# Side-chain replacements in a nanobody directed at a Mesorhizobium KTSC domain-containing protein

Target, the KTSC domain-containing protein: MPSTVIRNTQYDPATRILSVWFVPHGNRYDYEDVAPATYAAFMRAPSKGRFFNKFIKDHHRYRRVA

Starting nanobody: EVQLVESGGGLVQAGGSLRLSCAASGFTDSNYAMDWYRQAPGKQRVVVASIHKDGIRWYSNSVKGRFTISRDNAKNTVYLQMNSLKPEDTAVYYCAALSLDRRSGGNQLYWGQGTQVTVSS

Predicted complex (target, then binder):
């Protein structure tokens, strides 16, 4: 299960893939089919961890990349 | 079952406006975003506007400032107000949403049938 403490993210609206790196180990997970507006809302959220848990974590297929 | 139905397409002169609607049904989880894509003749389908459940909006550079996406959560309907239309906006416009409903089998991206927009010069 990925940590909810997020180090950094990358997003591509053409592929709808959201990459998330978690602290403390920098493990990377790629989340599929993330809407551009969901990513925009994520970047503006006061708590990235709470947003991720509510709107992303259990709502998208994912795979551990690293 | 999840269904998305677009309407409001048509023929309009350059500089004109159209309002597209997308009525969604069968969604029981309100955490999803809704998107507008378009596919011009001979080109790939690309996203032009997106709206998150909390009202945060995203636009591609090609439509920013001219198109406005909005959502009526009570009606489960998303709109695309298209102003200052140009001939390059000619395309089939598709509504899209990810199903977040556990009953529907989880994470599937659903598409409408599309509505044609033609902008004449």
């Amino acid at each position: 299960m990925p940590s909810t403490v997020i180090r950094n993210t990358q997003y591509d609206p053409a592929t709808r893939i959201l990459s998330v790196w978690f602290v403390p180990h920098g493990n990377r997970y790629d989340y599929e089919d993330v809407a551009p507006a969901t990513y925009a809302a994520f970047m503006r959220a006061p708590s990235k961890g709470r947003f991720f848990n509510k709107f992303i974590k259990d709502h998208h297929r994912y795979r551990r990349v690293a | 079952e999840v269904q998305l139905v677009e309407s409001g397409g048509g023929l309009v002169q350059a500089g004109g406006s159209l309002r597209l609607s997308c009525a969604a049904s069968g969604f029981t989880d309100s955490n999803y975003a809704m998107d507008w894509y378009r596919q011009a003749p001979g080109k790939q389908r690309v996203v032009v506007a997106s709206i998150h459940k909390d009202g945060i909006r995203w636009y591609s550079n090609s439509v920013k400032g001219r198109f406005t996406i909005s959502r009526d959560n009570a009606k489960n309907t998303v709109y695309l107000q298209m102003n200052s239309l140009k001939p390059e906006d000619t395309a089939v416009y598709y509504c899209a949403a990810l199903s977040l409903d556990r009953r529907s089998g989880g994470n599937q991206l659903y598409w409408g049938q599309g509505t044609q927009v033609t902008v004449s010069s």

The site includes a largely apolar helical surface of the target, with P36, A37, T38, A40, A41, F51 and F55, along with the strand residue R16 and loop residues such as P13, D33, H59 and H60. In the starting design, nanobody CDR2 residues S50, H52, I56 and W58 cover the helical surface, joined by framework residue V47. Nanobody D35 and Y37 engage target R16, while L98 and N107 of CDR3 meet the loops. Numbering is sequential along each chain and follows no antibody scheme.

All structures and outcomes described here come from computation, and none has been measured. Each step is built on and compared with the template, the best design up to that point.

## Step 1: I to T at position 56

Predicted affinity falls when I is replaced by T at position 56 in CDR2. In the template, the isoleucine lies against target A40, A41 and R44. Threonine is smaller and more polar and may cover this patch less well in this background, although the variant cannot be placed reliably enough to tell. The starting design remains the template.

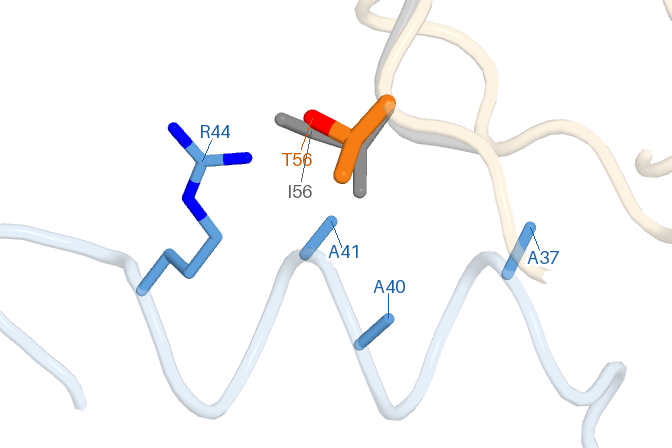
I to T at position 56, superimposed on the template's pose, with the old side chain in gray, the new one in orange and target A37, A40, A41 and R44 in blue. Here and below, any dashes link polar atoms that lie close in one sampled model; the text goes by what most predictions agree on, which may be fewer bonds.

## Step 2: L to N at position 109

Replacing L with N at position 109 in CDR3 is expected to reduce affinity. The leucine only grazes target R16, and the variant has no dependable binding geometry. So marginal a contact explains little, though leucine might help shelter the arginine's interactions from water. L109 is kept.

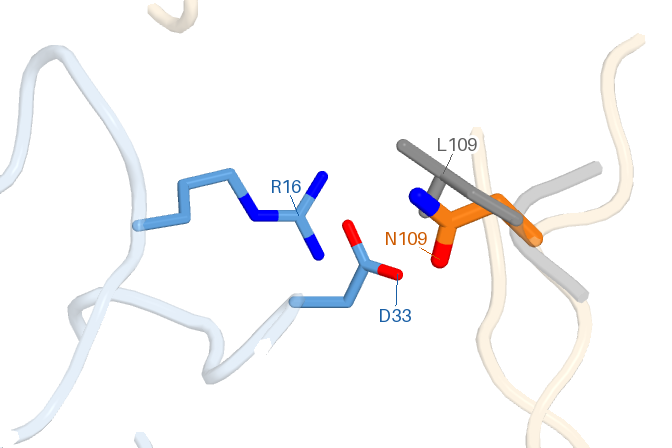
L to N at position 109, shown with target R16 and D33.

## Step 3: I to R at position 51

I to R at position 51 gives a poorer predicted binder. This CDR2 isoleucine makes only glancing contact with target A37, and the variant's placement is uncertain. The position commonly faces the nanobody core, so a long, charged side chain could disturb its neighbors S50 and H52. The template is unchanged.

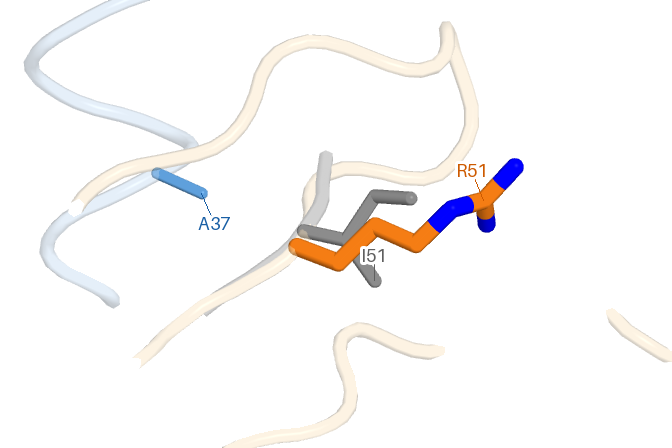
I to R at position 51, shown with target A37.

## Step 4: S to N at position 30 and W to Y at position 58

With S to N at position 30 and W to Y at position 58, predicted affinity is lower. S30 in CDR1 has no consistent target contact, whereas W58 in CDR2 rests against target P13, P36 and A37. Shrinking that ring is a plausible cause, but the modelled complex is unreliable and the effects cannot be separated. Neither replacement is retained.

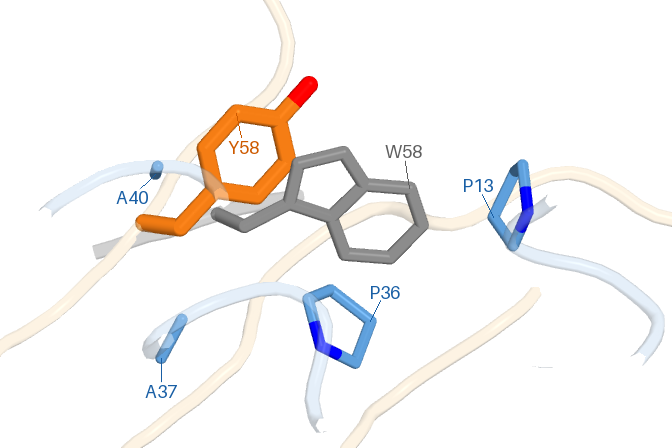
W to Y at position 58, shown with target P13, P36, A37 and A40.

## Step 5: H to F at position 52

Computed binding goes down with H to F at position 52. The CDR2 histidine sits centrally, among target A37, T38, A41, F51 and F55, and no clear arrangement emerges for the variant. Phenylalanine would seem to suit such apolar surroundings, so the result suggests that the smaller size or polarity of the histidine ring matters. H52 stays.

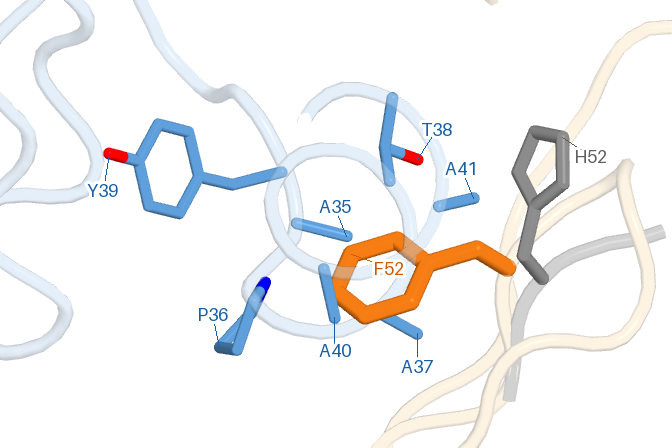
H to F at position 52, superimposed on the template's pose, with target residues A35 through A41.

## Step 6: Y to F at position 32

Predicted affinity rises with Y to F at position 32 in CDR1. The tyrosine has no stable target contact in the template, but the phenylalanine settles against target F55 and H59. Removing the hydroxyl probably makes the ring easier to bury beside these aromatic side chains. This variant becomes the template.

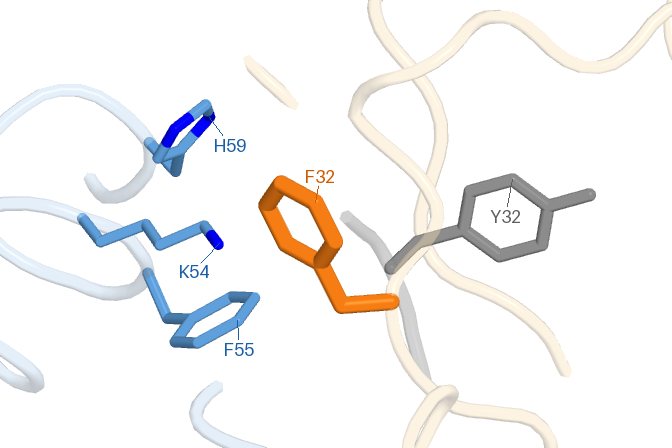
Y to F at position 32, shown with target K54, F55 and H59.

## Step 7: I to T at position 56

In the presence of F32, I to T at position 56 makes predicted affinity much lower. The isoleucine still spans target A40, A41 and R44, while the variant's contacts cannot be assigned with confidence. F32 apparently does not compensate for a smaller apolar surface here, and the replacement is set aside.

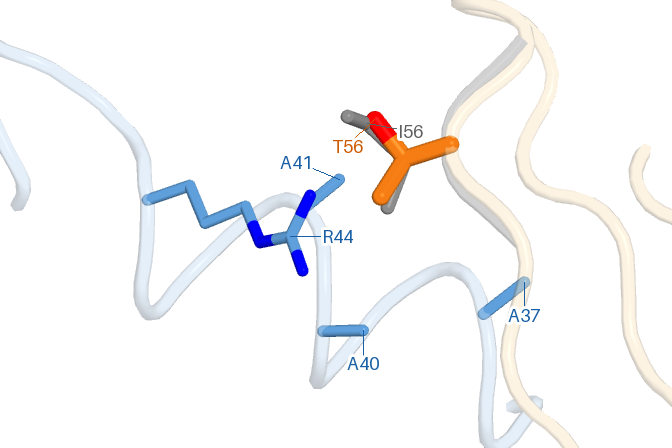
I to T at position 56, overlaid on the template's pose, with target A37, A40, A41 and R44.

## Step 8: L to R at position 98

L to R at position 98 in CDR3 is expected to reduce affinity greatly. The leucine lies against target D33, so an arginine might seem able to form a salt bridge, yet no well-defined complex results. Its length, or the cost of partly burying its charge, may outweigh any attraction. L98 is retained.

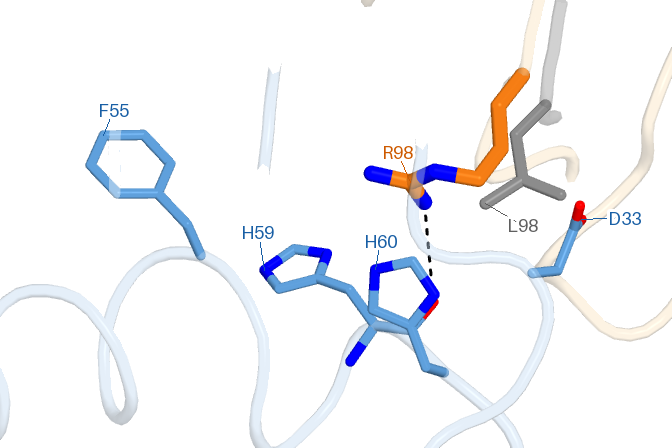
L to R at position 98, shown with target D33, F55, H59 and H60.

## Step 9: W to F at position 58

Predicted affinity falls sharply with W to F at position 58. The template's tryptophan contacts target P13 and P36, and proline rings stack well on broad aromatic faces. The variant has no settled orientation on the target, perhaps because phenylalanine is too small to cover both prolines. It is not carried forward.

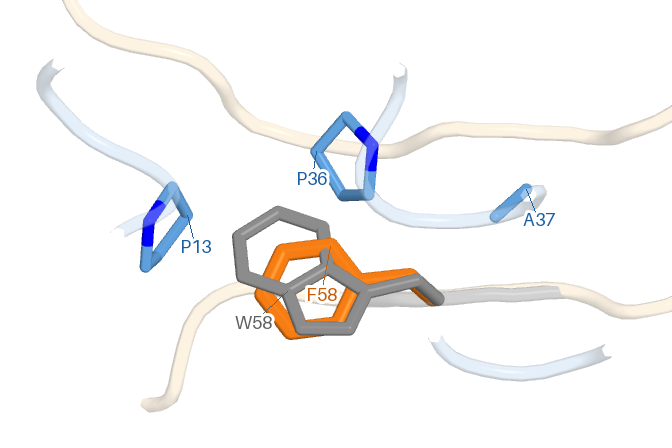
W to F at position 58, overlaid on the template's pose, with target P13, P36 and A37.

## Step 10: W to I at position 58

W to I at position 58 yields a far poorer predicted binder. Isoleucine is hydrophobic but offers no flat face to target P13 and P36, and the variant cannot be positioned with any certainty. Apolar character alone appears insufficient, and the template keeps W58.

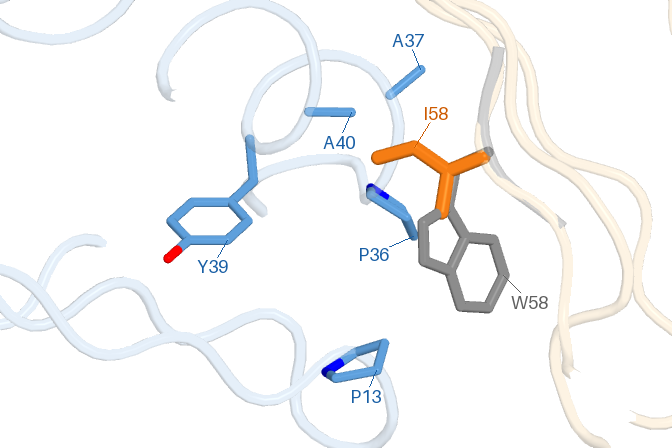
W to I at position 58, overlaid on the template's pose, with target P13, P36, A37, Y39 and A40.

## Step 11: D to M at position 54

With D to M at position 54 in CDR2, computed binding goes up markedly. The aspartate only brushes target A41, whereas the methionine reaches target F55. The gain probably comes from removing a charge from the edge of an apolar patch and supplying a flexible chain that can lie on an aromatic ring. The new template carries F32 and M54.

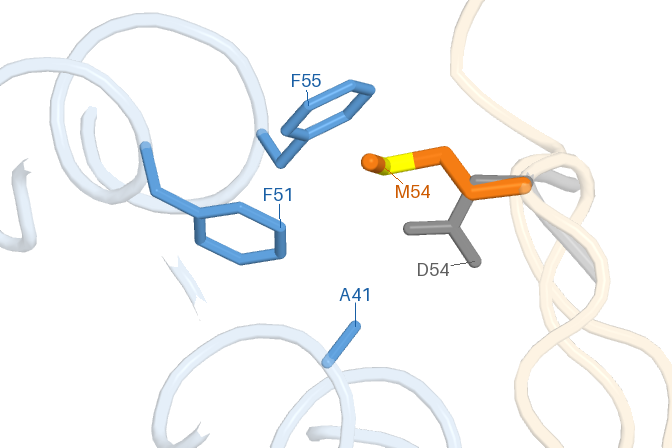
D to M at position 54, shown with target A41, F51 and F55.

## Step 12: W to D at position 58

Predicted affinity is far lower with W to D at position 58. The tryptophan still covers target P13 and P36, and the variant yields no trustworthy complex. A short, charged side chain presumably gives up that stacking and finds no polar partner in the proline rings. The template stands.

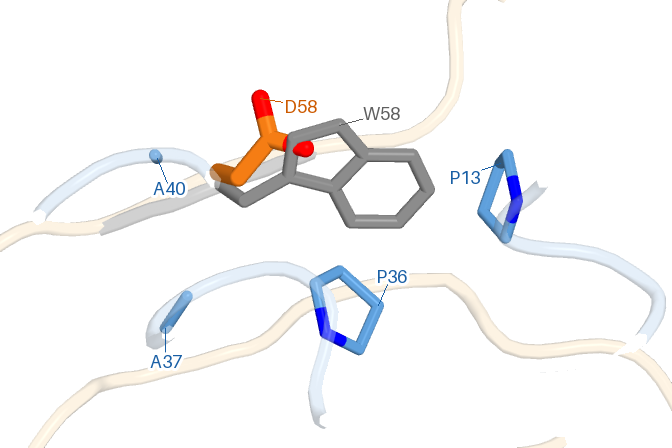
W to D at position 58, superimposed on the template's pose, with target P13, P36, A37 and A40.

## Step 13: W to K at position 58 and N to W at position 107

Together, W to K at position 58 and N to W at position 107 are expected to reduce affinity severely. Lysine removes the ring facing target P13 and P36. In CDR3, N107 touches target H59 and hydrogen-bonds to its backbone, an arrangement that bulky tryptophan may not reproduce. The variant's geometry is unresolved, and the earlier results at position 58 suggest that lysine could suffice for the loss, leaving the effect of W107 unknown. Both are dropped.

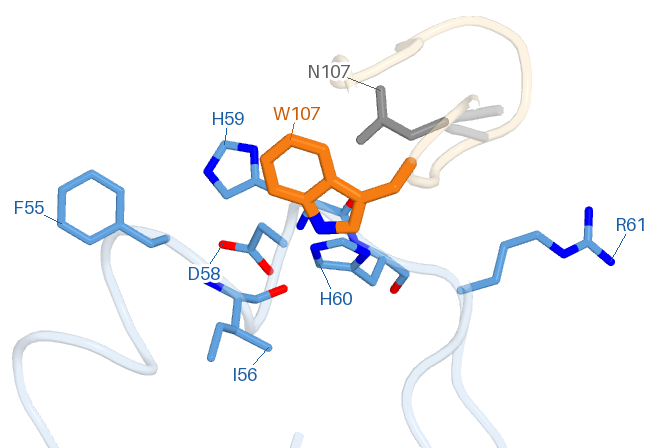
N to W at position 107, superimposed on the template's pose, with target F55, I56, D58, H59, H60 and R61.

## Step 14: F to Y at position 32 and H to F at position 52

Computed binding goes down steeply with F to Y at position 32 and H to F at position 52. Here Y32 keeps the contacts with target F55 and H59, while F52 keeps those with target A37, T38, A41 and F55 and adds F51. Elsewhere, nanobody M54 loses target F55, and nanobody S104 meets target R61. Nanobody N107 exchanges its hydrogen bond to the target H59 backbone for one between the two backbones.

The local contacts do not explain the loss, although the larger ring at position 52 may displace M54. Steps 5 and 6 suggest that both replacements could contribute, and neither is adopted.

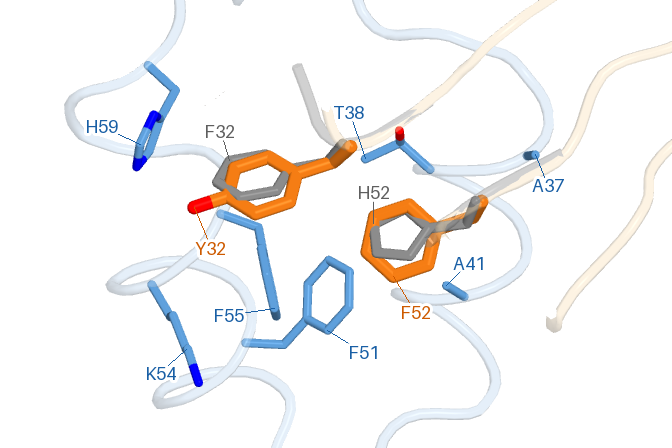
H to F at position 52 and F to Y at position 32, shown with target A37, T38, A41, F51, K54, F55 and H59.

## Step 15: A to L at position 33

A to L at position 33 produces a much poorer predicted binder. This CDR1 alanine is just within reach of target A35 and T38. The variant has no convincing placement, which suggests that leucine overfills a narrow space and holds the surfaces apart. A33 remains.

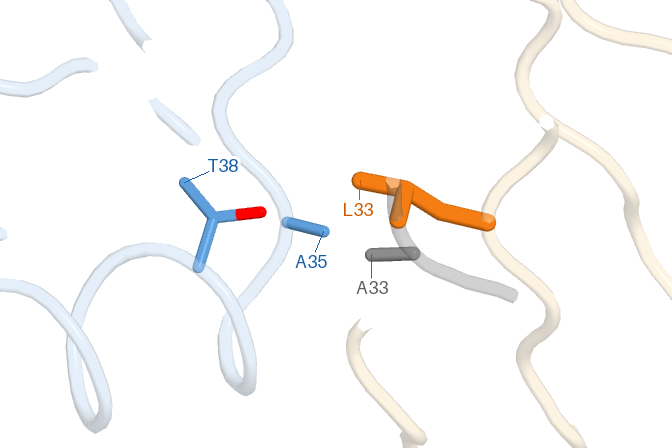
A to L at position 33, shown with target A35 and T38.

## Step 16: M to I at position 54 and I to T at position 56

Predicted affinity is higher with M to I at position 54 and I to T at position 56. I54 preserves the contact with target F55 and adds target A41, which nanobody H52 gives up. T56 stays against target A40 and A41 but no longer reaches R44.

Threonine alone lowers predicted affinity in steps 1 and 7, where position 54 is aspartate. A branched hydrophobic residue there may anchor the loop well enough to allow a smaller neighbor, but neither replacement is tested alone on this template. Both are carried forward.

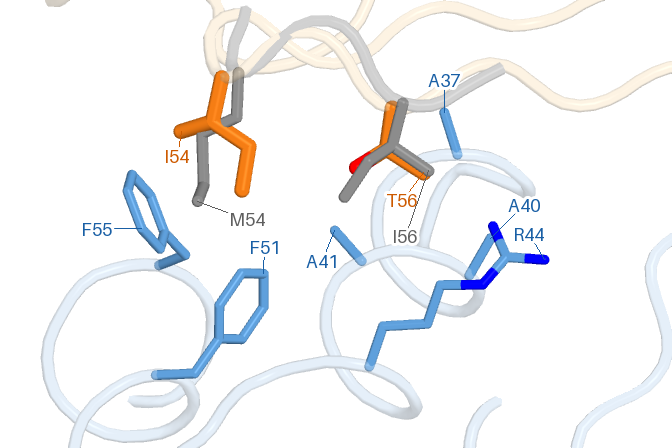
M to I at position 54 and I to T at position 56, shown with target A37, A40, A41, R44, F51 and F55.

## Step 17: D to E at position 35 and I to L at position 54

Combining D to E at position 35 with I to L at position 54 makes predicted affinity fall substantially. In the template, D35 of CDR1 forms a salt bridge with target R16, and I54 fits against target A41 and F55. Both replacements preserve chemical character while altering shape, yet the binding mode becomes uncertain. This step cannot apportion the loss, and the template is kept.

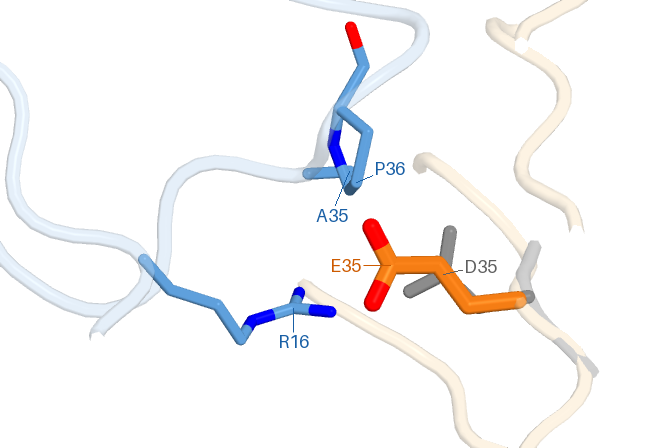
D to E at position 35, overlaid on the template's pose, with target R16, A35 and P36.

## Step 18: D to E at position 35

On its own, D to E at position 35 is expected to reduce affinity greatly. The variant gives no reliable structure, but the extra methylene plausibly pushes the carboxylate out of register with target R16, which also hydrogen-bonds to nanobody Y37. This replacement could account for step 17, so leucine at position 54 cannot be judged. D35 is retained.

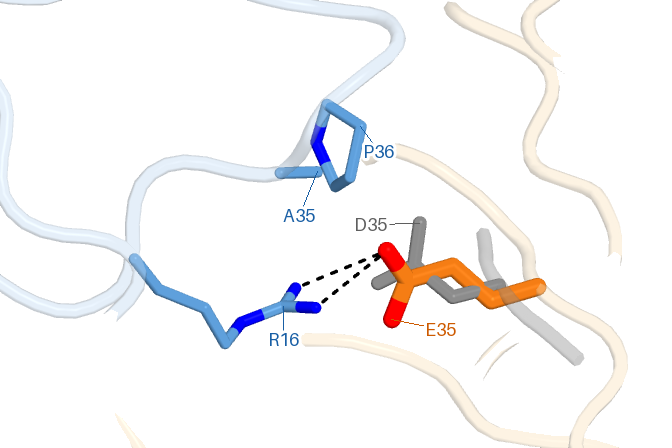
D to E at position 35, shown with target R16, A35 and P36.

## The resulting design and what the predictions favor

The best design in the series is that of step 16, a far better predicted binder than the start, with a confidently modelled interface. It carries Y to F at position 32, D to I at position 54 and I to T at position 56.

Final nanobody: EVQLVESGGGLVQAGGSLRLSCAASGFTDSNFAMDWYRQAPGKQRVVVASIHKIGTRWYSNSVKGRFTISRDNAKNTVYLQMNSLKPEDTAVYYCAALSLDRRSGGNQLYWGQGTQVTVSS

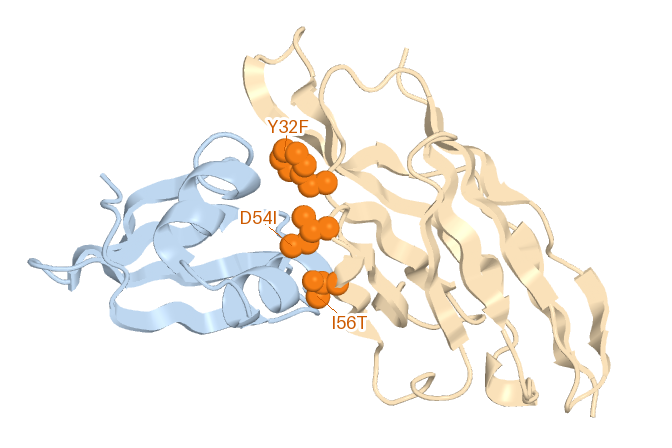
The whole final complex, with the target in pale blue, the nanobody in pale orange and the side chains that differ from the start as orange spheres.

The predictions favor apolar side chains around target F55: phenylalanine over tyrosine at nanobody position 32, and methionine or isoleucine over aspartate at position 54. They favor tryptophan at position 58 across target P13 and P36, and histidine at position 52 against target A37, T38 and F55. Position 56 appears to depend on context, with isoleucine preferred alongside D54 and threonine accepted alongside I54.

Polar contacts complete the modelled interface. Nanobody D35 and Y37 hold target R16, with L109 lying beside it, while nanobody S50 hydrogen-bonds to the target backbone at A37, and N107 does so at H59 and R61.

The predictions disfavor a smaller or non-aromatic residue at position 58, a longer acid at 35, added bulk at 33, phenylalanine at 52, arginine at 51 or 98, and asparagine at 109. Overall, they point to close apolar coverage of the target's helical surface, combined with a short acidic side chain facing R16.